# Editing a nanobody against a bacterial YgiT-type zinc finger protein

The target is a bacterial protein containing a YgiT-type zinc finger domain, and the sequence used here may be just one domain of it.

Target sequence: MESCHICGSDKFTEELVNETFEIEGKLILVEGIPAKVCSRCGEITFSSETAENIRLMLNSNQKSQRKIEIDVFAFSA

The binder is a 126-residue nanobody (VHH), numbered sequentially along its chain rather than by an antibody scheme.

Starting design: QVQLVESGGGSVQAGGSLRLSCAASGNTNRIRVLGWFRQAPGKEREGVAALVTSDGSTYYADSVKGRFTVSLDNAKNTVYLQMNSLKPEDTALYYCAASLIEPINPSLIFGFYDYWGQGTQVTVSA

The site on the target spans a strand running from Glu19 to Ile23, the nearby Glu24, Leu27 and Phe46, and a helical stretch from Ala51 to Asn59. The nanobody meets it mainly through CDR3, with CDR1 alongside Glu22 and Glu24.

Every structure here, and every gain, loss or tie, is a computational estimate rather than a measurement. Each candidate makes one edit to the parent sequence, meaning the best design so far, and is compared with it.

## S107R

With S107R in CDR3, the candidate ranks lower than the starting design. The binder's Ser107 only grazes target Glu43, whereas arginine lies against Gly42 and Ile44 and hydrogen-bonds to the backbone of Cys41. Elsewhere, binder Asp62 picks up target Ile6 and binder Leu108 reaches Phe21, while binder Asp114 loses its hydrogen bond to Asn59.

Such scattered changes suggest a shift in how the nanobody sits, and the added contacts do not make it a better design. Ser107 stays.

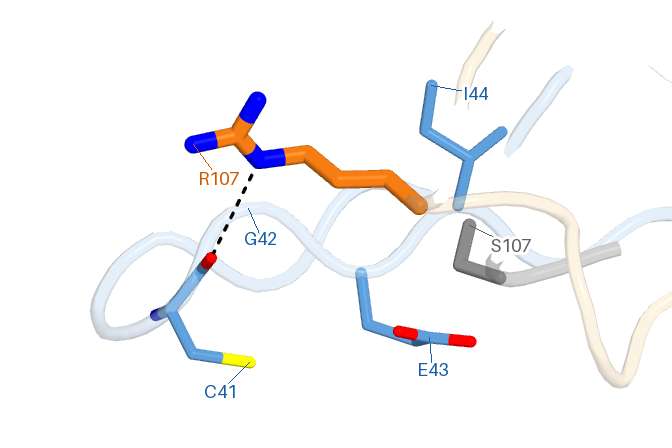
S107R beside target Cys41, Gly42, Glu43 and Ile44, with the old side chain in gray, the new one in orange and the target's residues in blue. The close-ups each come from a single predicted structure, whose polar contacts are dashed; the description keeps to bonds found in a majority of the models.

## E102R

Reversing a CDR3 charge with E102R makes the nanobody more likely to bind, by the model. The binder's Glu102 forms a backbone-to-backbone hydrogen bond with target Glu22, which holds two negative side chains close together. Arginine keeps that bond and rests against Glu22.

The likely benefit is relief from repulsion, with a positive group now beside the acid. This candidate becomes the parent sequence.

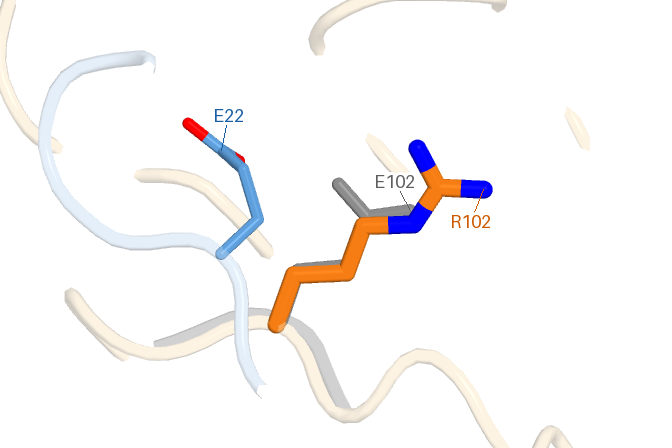
E102R next to target Glu22.

## D55S

The CDR2 edit D55S leaves the ranking about where it was. Neither aspartate nor serine at binder position 55 keeps in touch with the target, so there is little to gain or lose directly. A salt bridge appears between binder Arg102 and target Glu22, but brings no overall advantage. The parent sequence keeps Asp55.

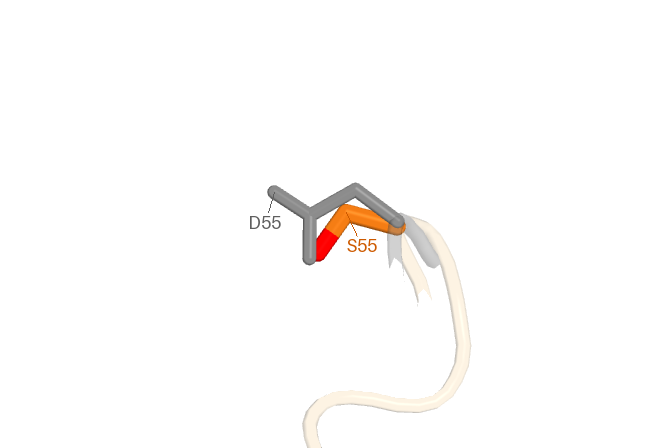
D55S, with no target residue near enough to be drawn.

## D114E

Lengthening an acidic CDR3 side chain with D114E gives a candidate that ranks level with the parent sequence. The binder's Asp114 forms a salt bridge with target Arg55 and a hydrogen bond with Asn59. Glutamate, one methylene longer, retains only the hydrogen bond.

The salt bridge therefore seems to matter little, as is common for ion pairs that compete with water. The edit is not carried forward.

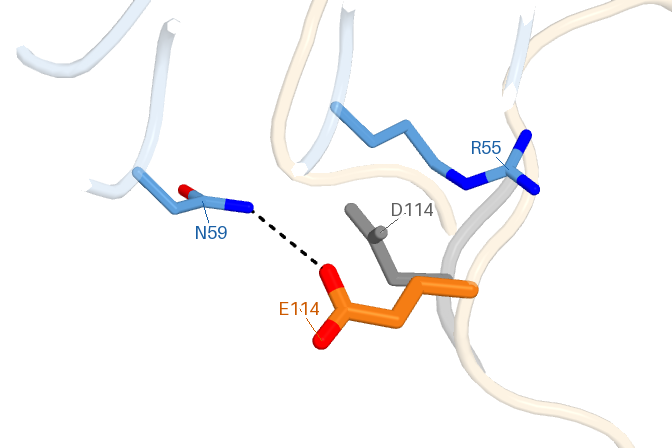
D114E with target Arg55 and Asn59.

## R30H

R30H, in CDR1, ranks neither higher nor lower. The binder's Arg30 forms a salt bridge with target Glu24, while the shorter, mostly uncharged histidine simply leans against that residue. The new contact may make up for the lost one, or the position may contribute little in either form. Arg30 remains.

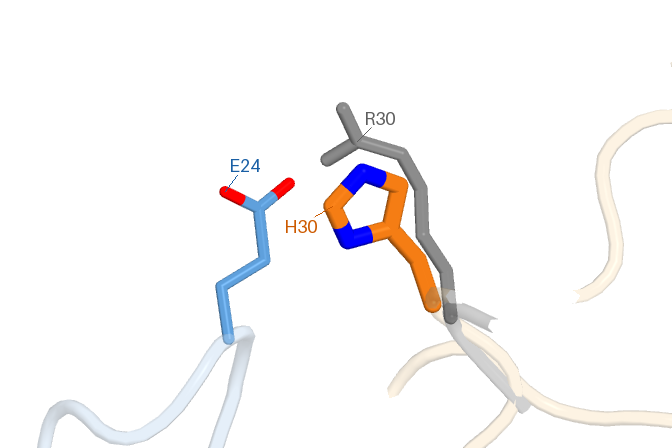
R30H beside target Glu24.

## G111D

After G111D in CDR3, the candidate is far less likely to bind, by the model. The binder's Gly111 sits at the edge of contact with target Ala51, and aspartate finds no lasting partner on the target.

The contacts alone do not explain so large a drop. One possibility is that a carboxylate near the nonpolar Ala51 gives up favorable interactions with water and gets nothing in return. The edit is discarded.

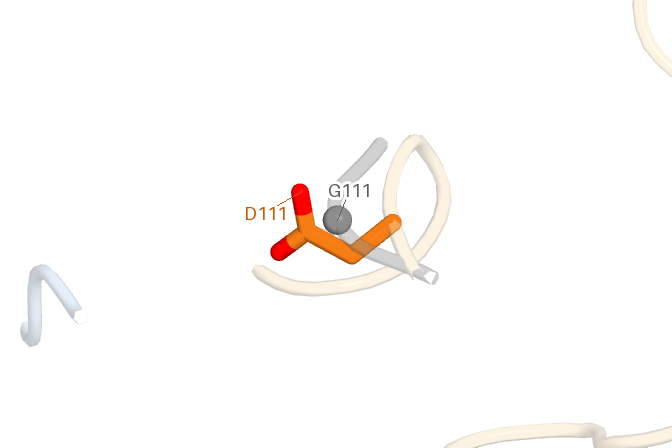
G111D, shown without target residues because none is close enough.

## R32L

Replacing a CDR1 arginine through R32L yields a candidate that ranks better. The binder's Arg32 both touches target Glu22 and forms a salt bridge with it. Leucine keeps the nonpolar contact, and binder Arg102 takes over the salt bridge. Meanwhile, binder Ile104 loses contact with target Phe21.

Two neighboring arginines may have been competing for one acid. Leucine would ease that crowding while still covering the hydrocarbon part of Glu22. The parent sequence now carries E102R and R32L.

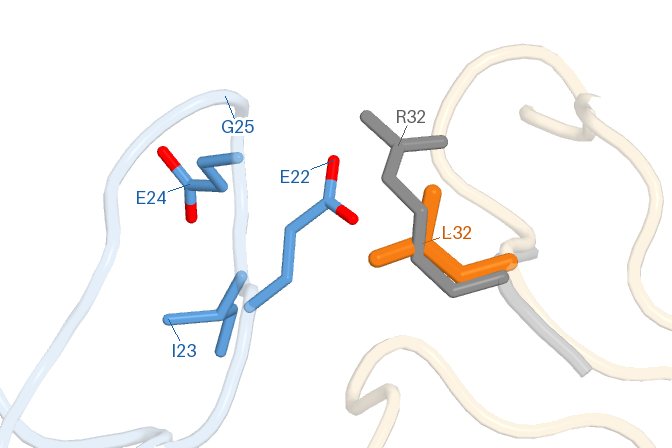
R32L near target Glu22, Ile23, Glu24 and Gly25.

## L100F

The CDR3 edit L100F ranks about even with the parent sequence. The binder's Leu100 only skims target Glu22, Ile23, Glu24 and Asn59. Phenylalanine brushes Glu22, Ile23 and Glu24 just as lightly, so its larger ring adds no firm contact. Leu100 is retained.

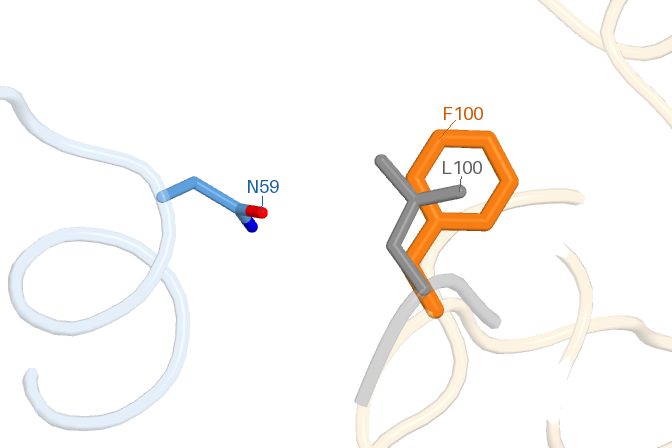
L100F with target Asn59.

## L32V

Shortening the CDR1 side chain with L32V makes the candidate rank worse. The binder's Leu32 reaches target Glu22, but valine, one carbon smaller and branched closer to the backbone, has no consistent contact with the target. Binder Ile104 regains Phe21, which does not make up the difference.

This suggests that being nonpolar is not enough at position 32, and that the side chain also needs reach. The parent sequence keeps leucine.

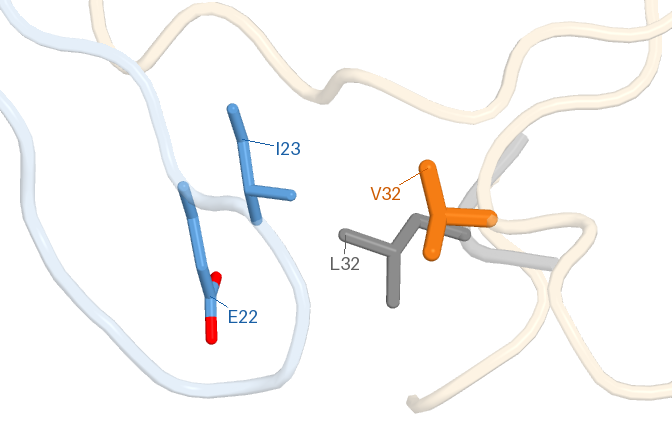
L32V beside target Glu22 and Ile23.

## P103L

P103L, within CDR3, ranks far lower than the parent sequence. Both proline and leucine at binder position 103 lie against target Phe21, and the only contact lost is the hydrogen bond from binder Asp114 to Asn59.

That small difference hardly accounts for the result. Proline restricts the backbone, and here it sits between Arg102 and Ile104, which hydrogen-bond to the target strand at Glu22 and Thr20. It may hold them in the right shape for that pairing, and it stays in place.

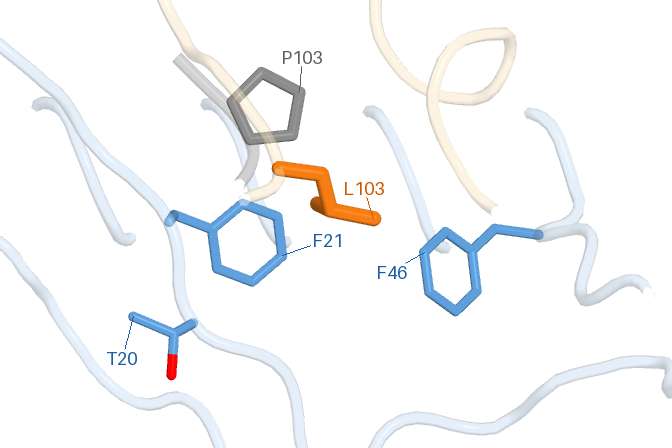
P103L with target Thr20, Phe21 and Phe46.

## L32Y

An aromatic ring in CDR1, introduced by L32Y, leaves the nanobody much less likely to bind, by the model. Like leucine, tyrosine touches target Glu22, and it adds a hydrogen bond to the backbone of Gly25. However, the salt bridge between binder Arg102 and Glu22 disappears.

The bulky ring may disturb the arrangement around Glu22. Taken with the arginine and valine results, this points to a medium-sized nonpolar side chain as the best fit, and Leu32 is kept.

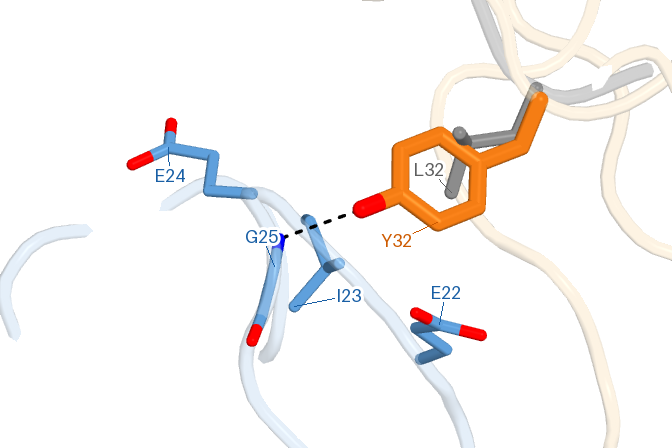
L32Y near target Glu22, Ile23, Glu24 and Gly25.

## F112W

Enlarging a CDR3 aromatic with F112W produces no real change in rank. In the parent sequence, Phe112 nestles among target Phe21, Phe46, Ala51 and Ile54. Tryptophan keeps these neighbors, extends to Arg55 and hydrogen-bonds to the backbone of Ala51, while binder Asp114 lets go of Asn59.

This hydrophobic patch appears to accept either ring, with no net reward for the larger one. Phe112 remains.

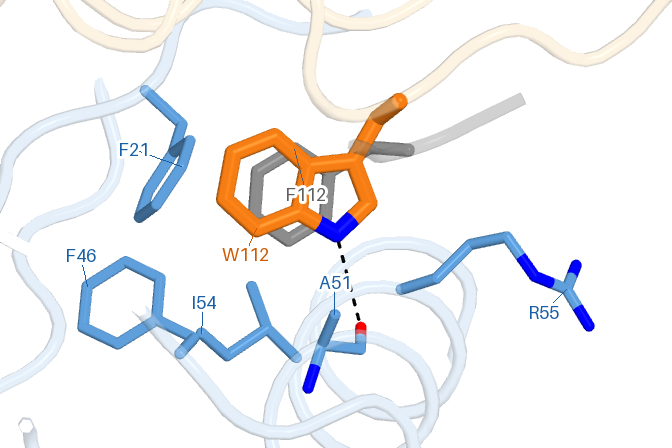
F112W among target Phe21, Phe46, Ala51, Ile54 and Arg55.

## P103S

With P103S in CDR3, the candidate ranks much worse. Serine preserves proline's contact with target Phe21 and adds a hydrogen bond to Glu19, but its neighbors in the binder lose ground. Ile101 comes away from Phe21, Ile104 comes away from Leu27, and Asn105 no longer hydrogen-bonds to Glu19.

Both a larger nonpolar residue and a small polar one thus fare badly here, although each still touches Phe21. That supports the inference that proline shapes the loop, and the parent sequence is unchanged.

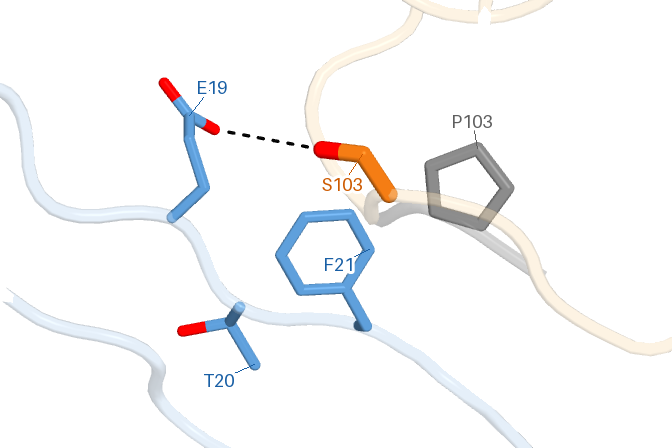
P103S beside target Glu19, Thr20 and Phe21.

## I104V

Trimming a CDR3 side chain with I104V gives a candidate about as likely to bind as the parent sequence, by the model. The binder's Ile104 makes a backbone-to-backbone hydrogen bond with target Thr20 and touches both Thr20 and Leu27. Valine keeps the interactions with Thr20 but falls short of Leu27.

Both residues are beta-branched and suit an extended backbone, so strand pairing may matter more here than the reach to Leu27. The edit is not adopted.

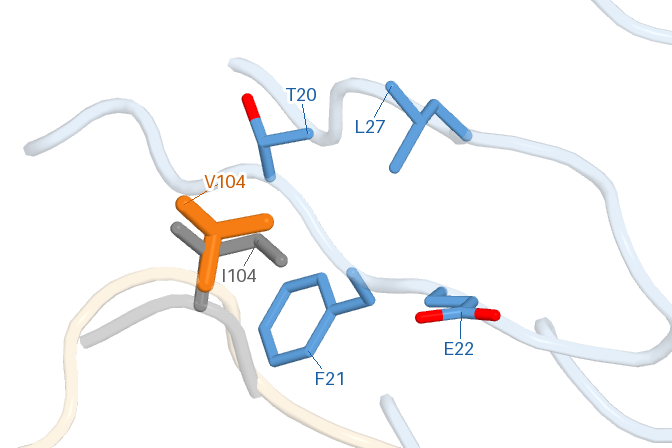
I104V with target Thr20, Phe21, Glu22 and Leu27.

## L100N

The polar substitution L100N in CDR3 ranks much the same as the parent sequence. Asparagine makes only glancing contact with target Glu22, Ile23 and Asn59, little different from leucine. Binder Asp114 loses its hydrogen bond to Asn59 without apparent cost.

Since aliphatic, aromatic and polar side chains all fare alike, position 100 seems peripheral to the interface. Leucine stays.

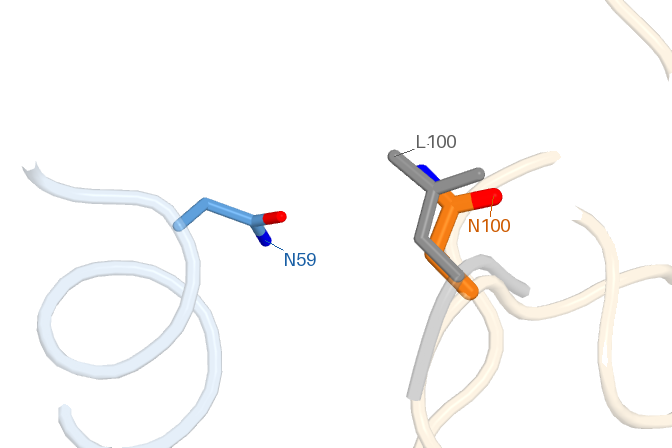
L100N with target Asn59.

## G111L

Adding a nonpolar side chain to CDR3 with G111L makes the candidate rank higher. Where glycine scarcely reaches target Ala51, leucine settles against both Ala51 and Phe46. Binder Phe112 gives up its contact with Phe46, and binder Ile104 regains Phe21.

Leucine probably fills out the hydrophobic patch, sharing it with Phe112. There is evidently room for a side chain here, so the earlier aspartate result more likely reflects charge than size. This edit is carried forward.

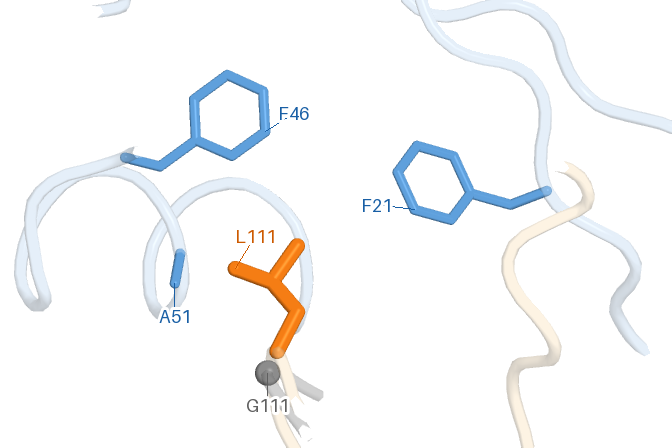
G111L with target Phe21, Phe46 and Ala51.

## The resulting design

The best design overall combines R32L, E102R and G111L. It ranks far higher than the starting design, and its interface is predicted with confidence.

Final design: QVQLVESGGGSVQAGGSLRLSCAASGNTNRILVLGWFRQAPGKEREGVAALVTSDGSTYYADSVKGRFTVSLDNAKNTVYLQMNSLKPEDTALYYCAASLIRPINPSLIFLFYDYWGQGTQVTVSA

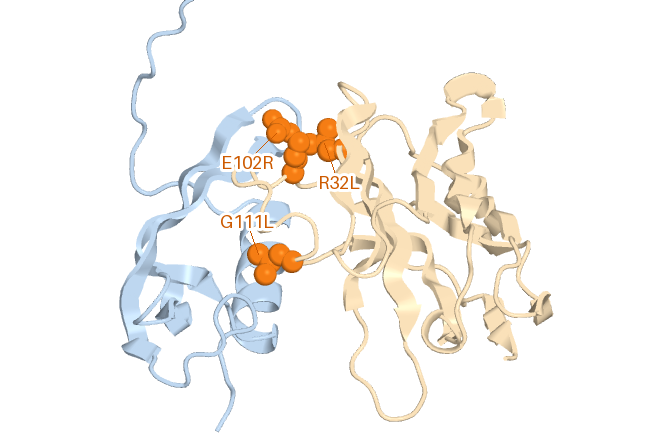
The whole final complex, with the target in pale blue, the binder in pale orange and the side chains that differ from the start as orange spheres.

## What this target wants from a binder

The predictions favor a CDR3 that pairs with the target's strand and covers the adjoining hydrophobic surface. The backbones of binder Arg102 and Ile104 bond to target Glu22 and Thr20, with proline strongly preferred between them and valine tolerated at 104. Binder Ile101, Leu108, Leu111 and Phe112 together cover target Phe21, Ile23, Phe46, Ala51, Ile54 and Leu58, although Ile101 and Leu108 were never varied. Leucine is favored at 111, and either phenylalanine or tryptophan suits 112.

Around target Glu22, the favored combination is a positive side chain at binder position 102 and a medium-sized nonpolar one at 32. Binder positions 30, 55, 100 and 114 are indifferent to the substitutions tried.

The predictions argue against an acid at 102 or 111, replacing Pro103, a short or bulky aromatic side chain at 32, and arginine at 107. Across these candidates, matching charge, size and loop shape to the site counts for more than adding hydrogen bonds.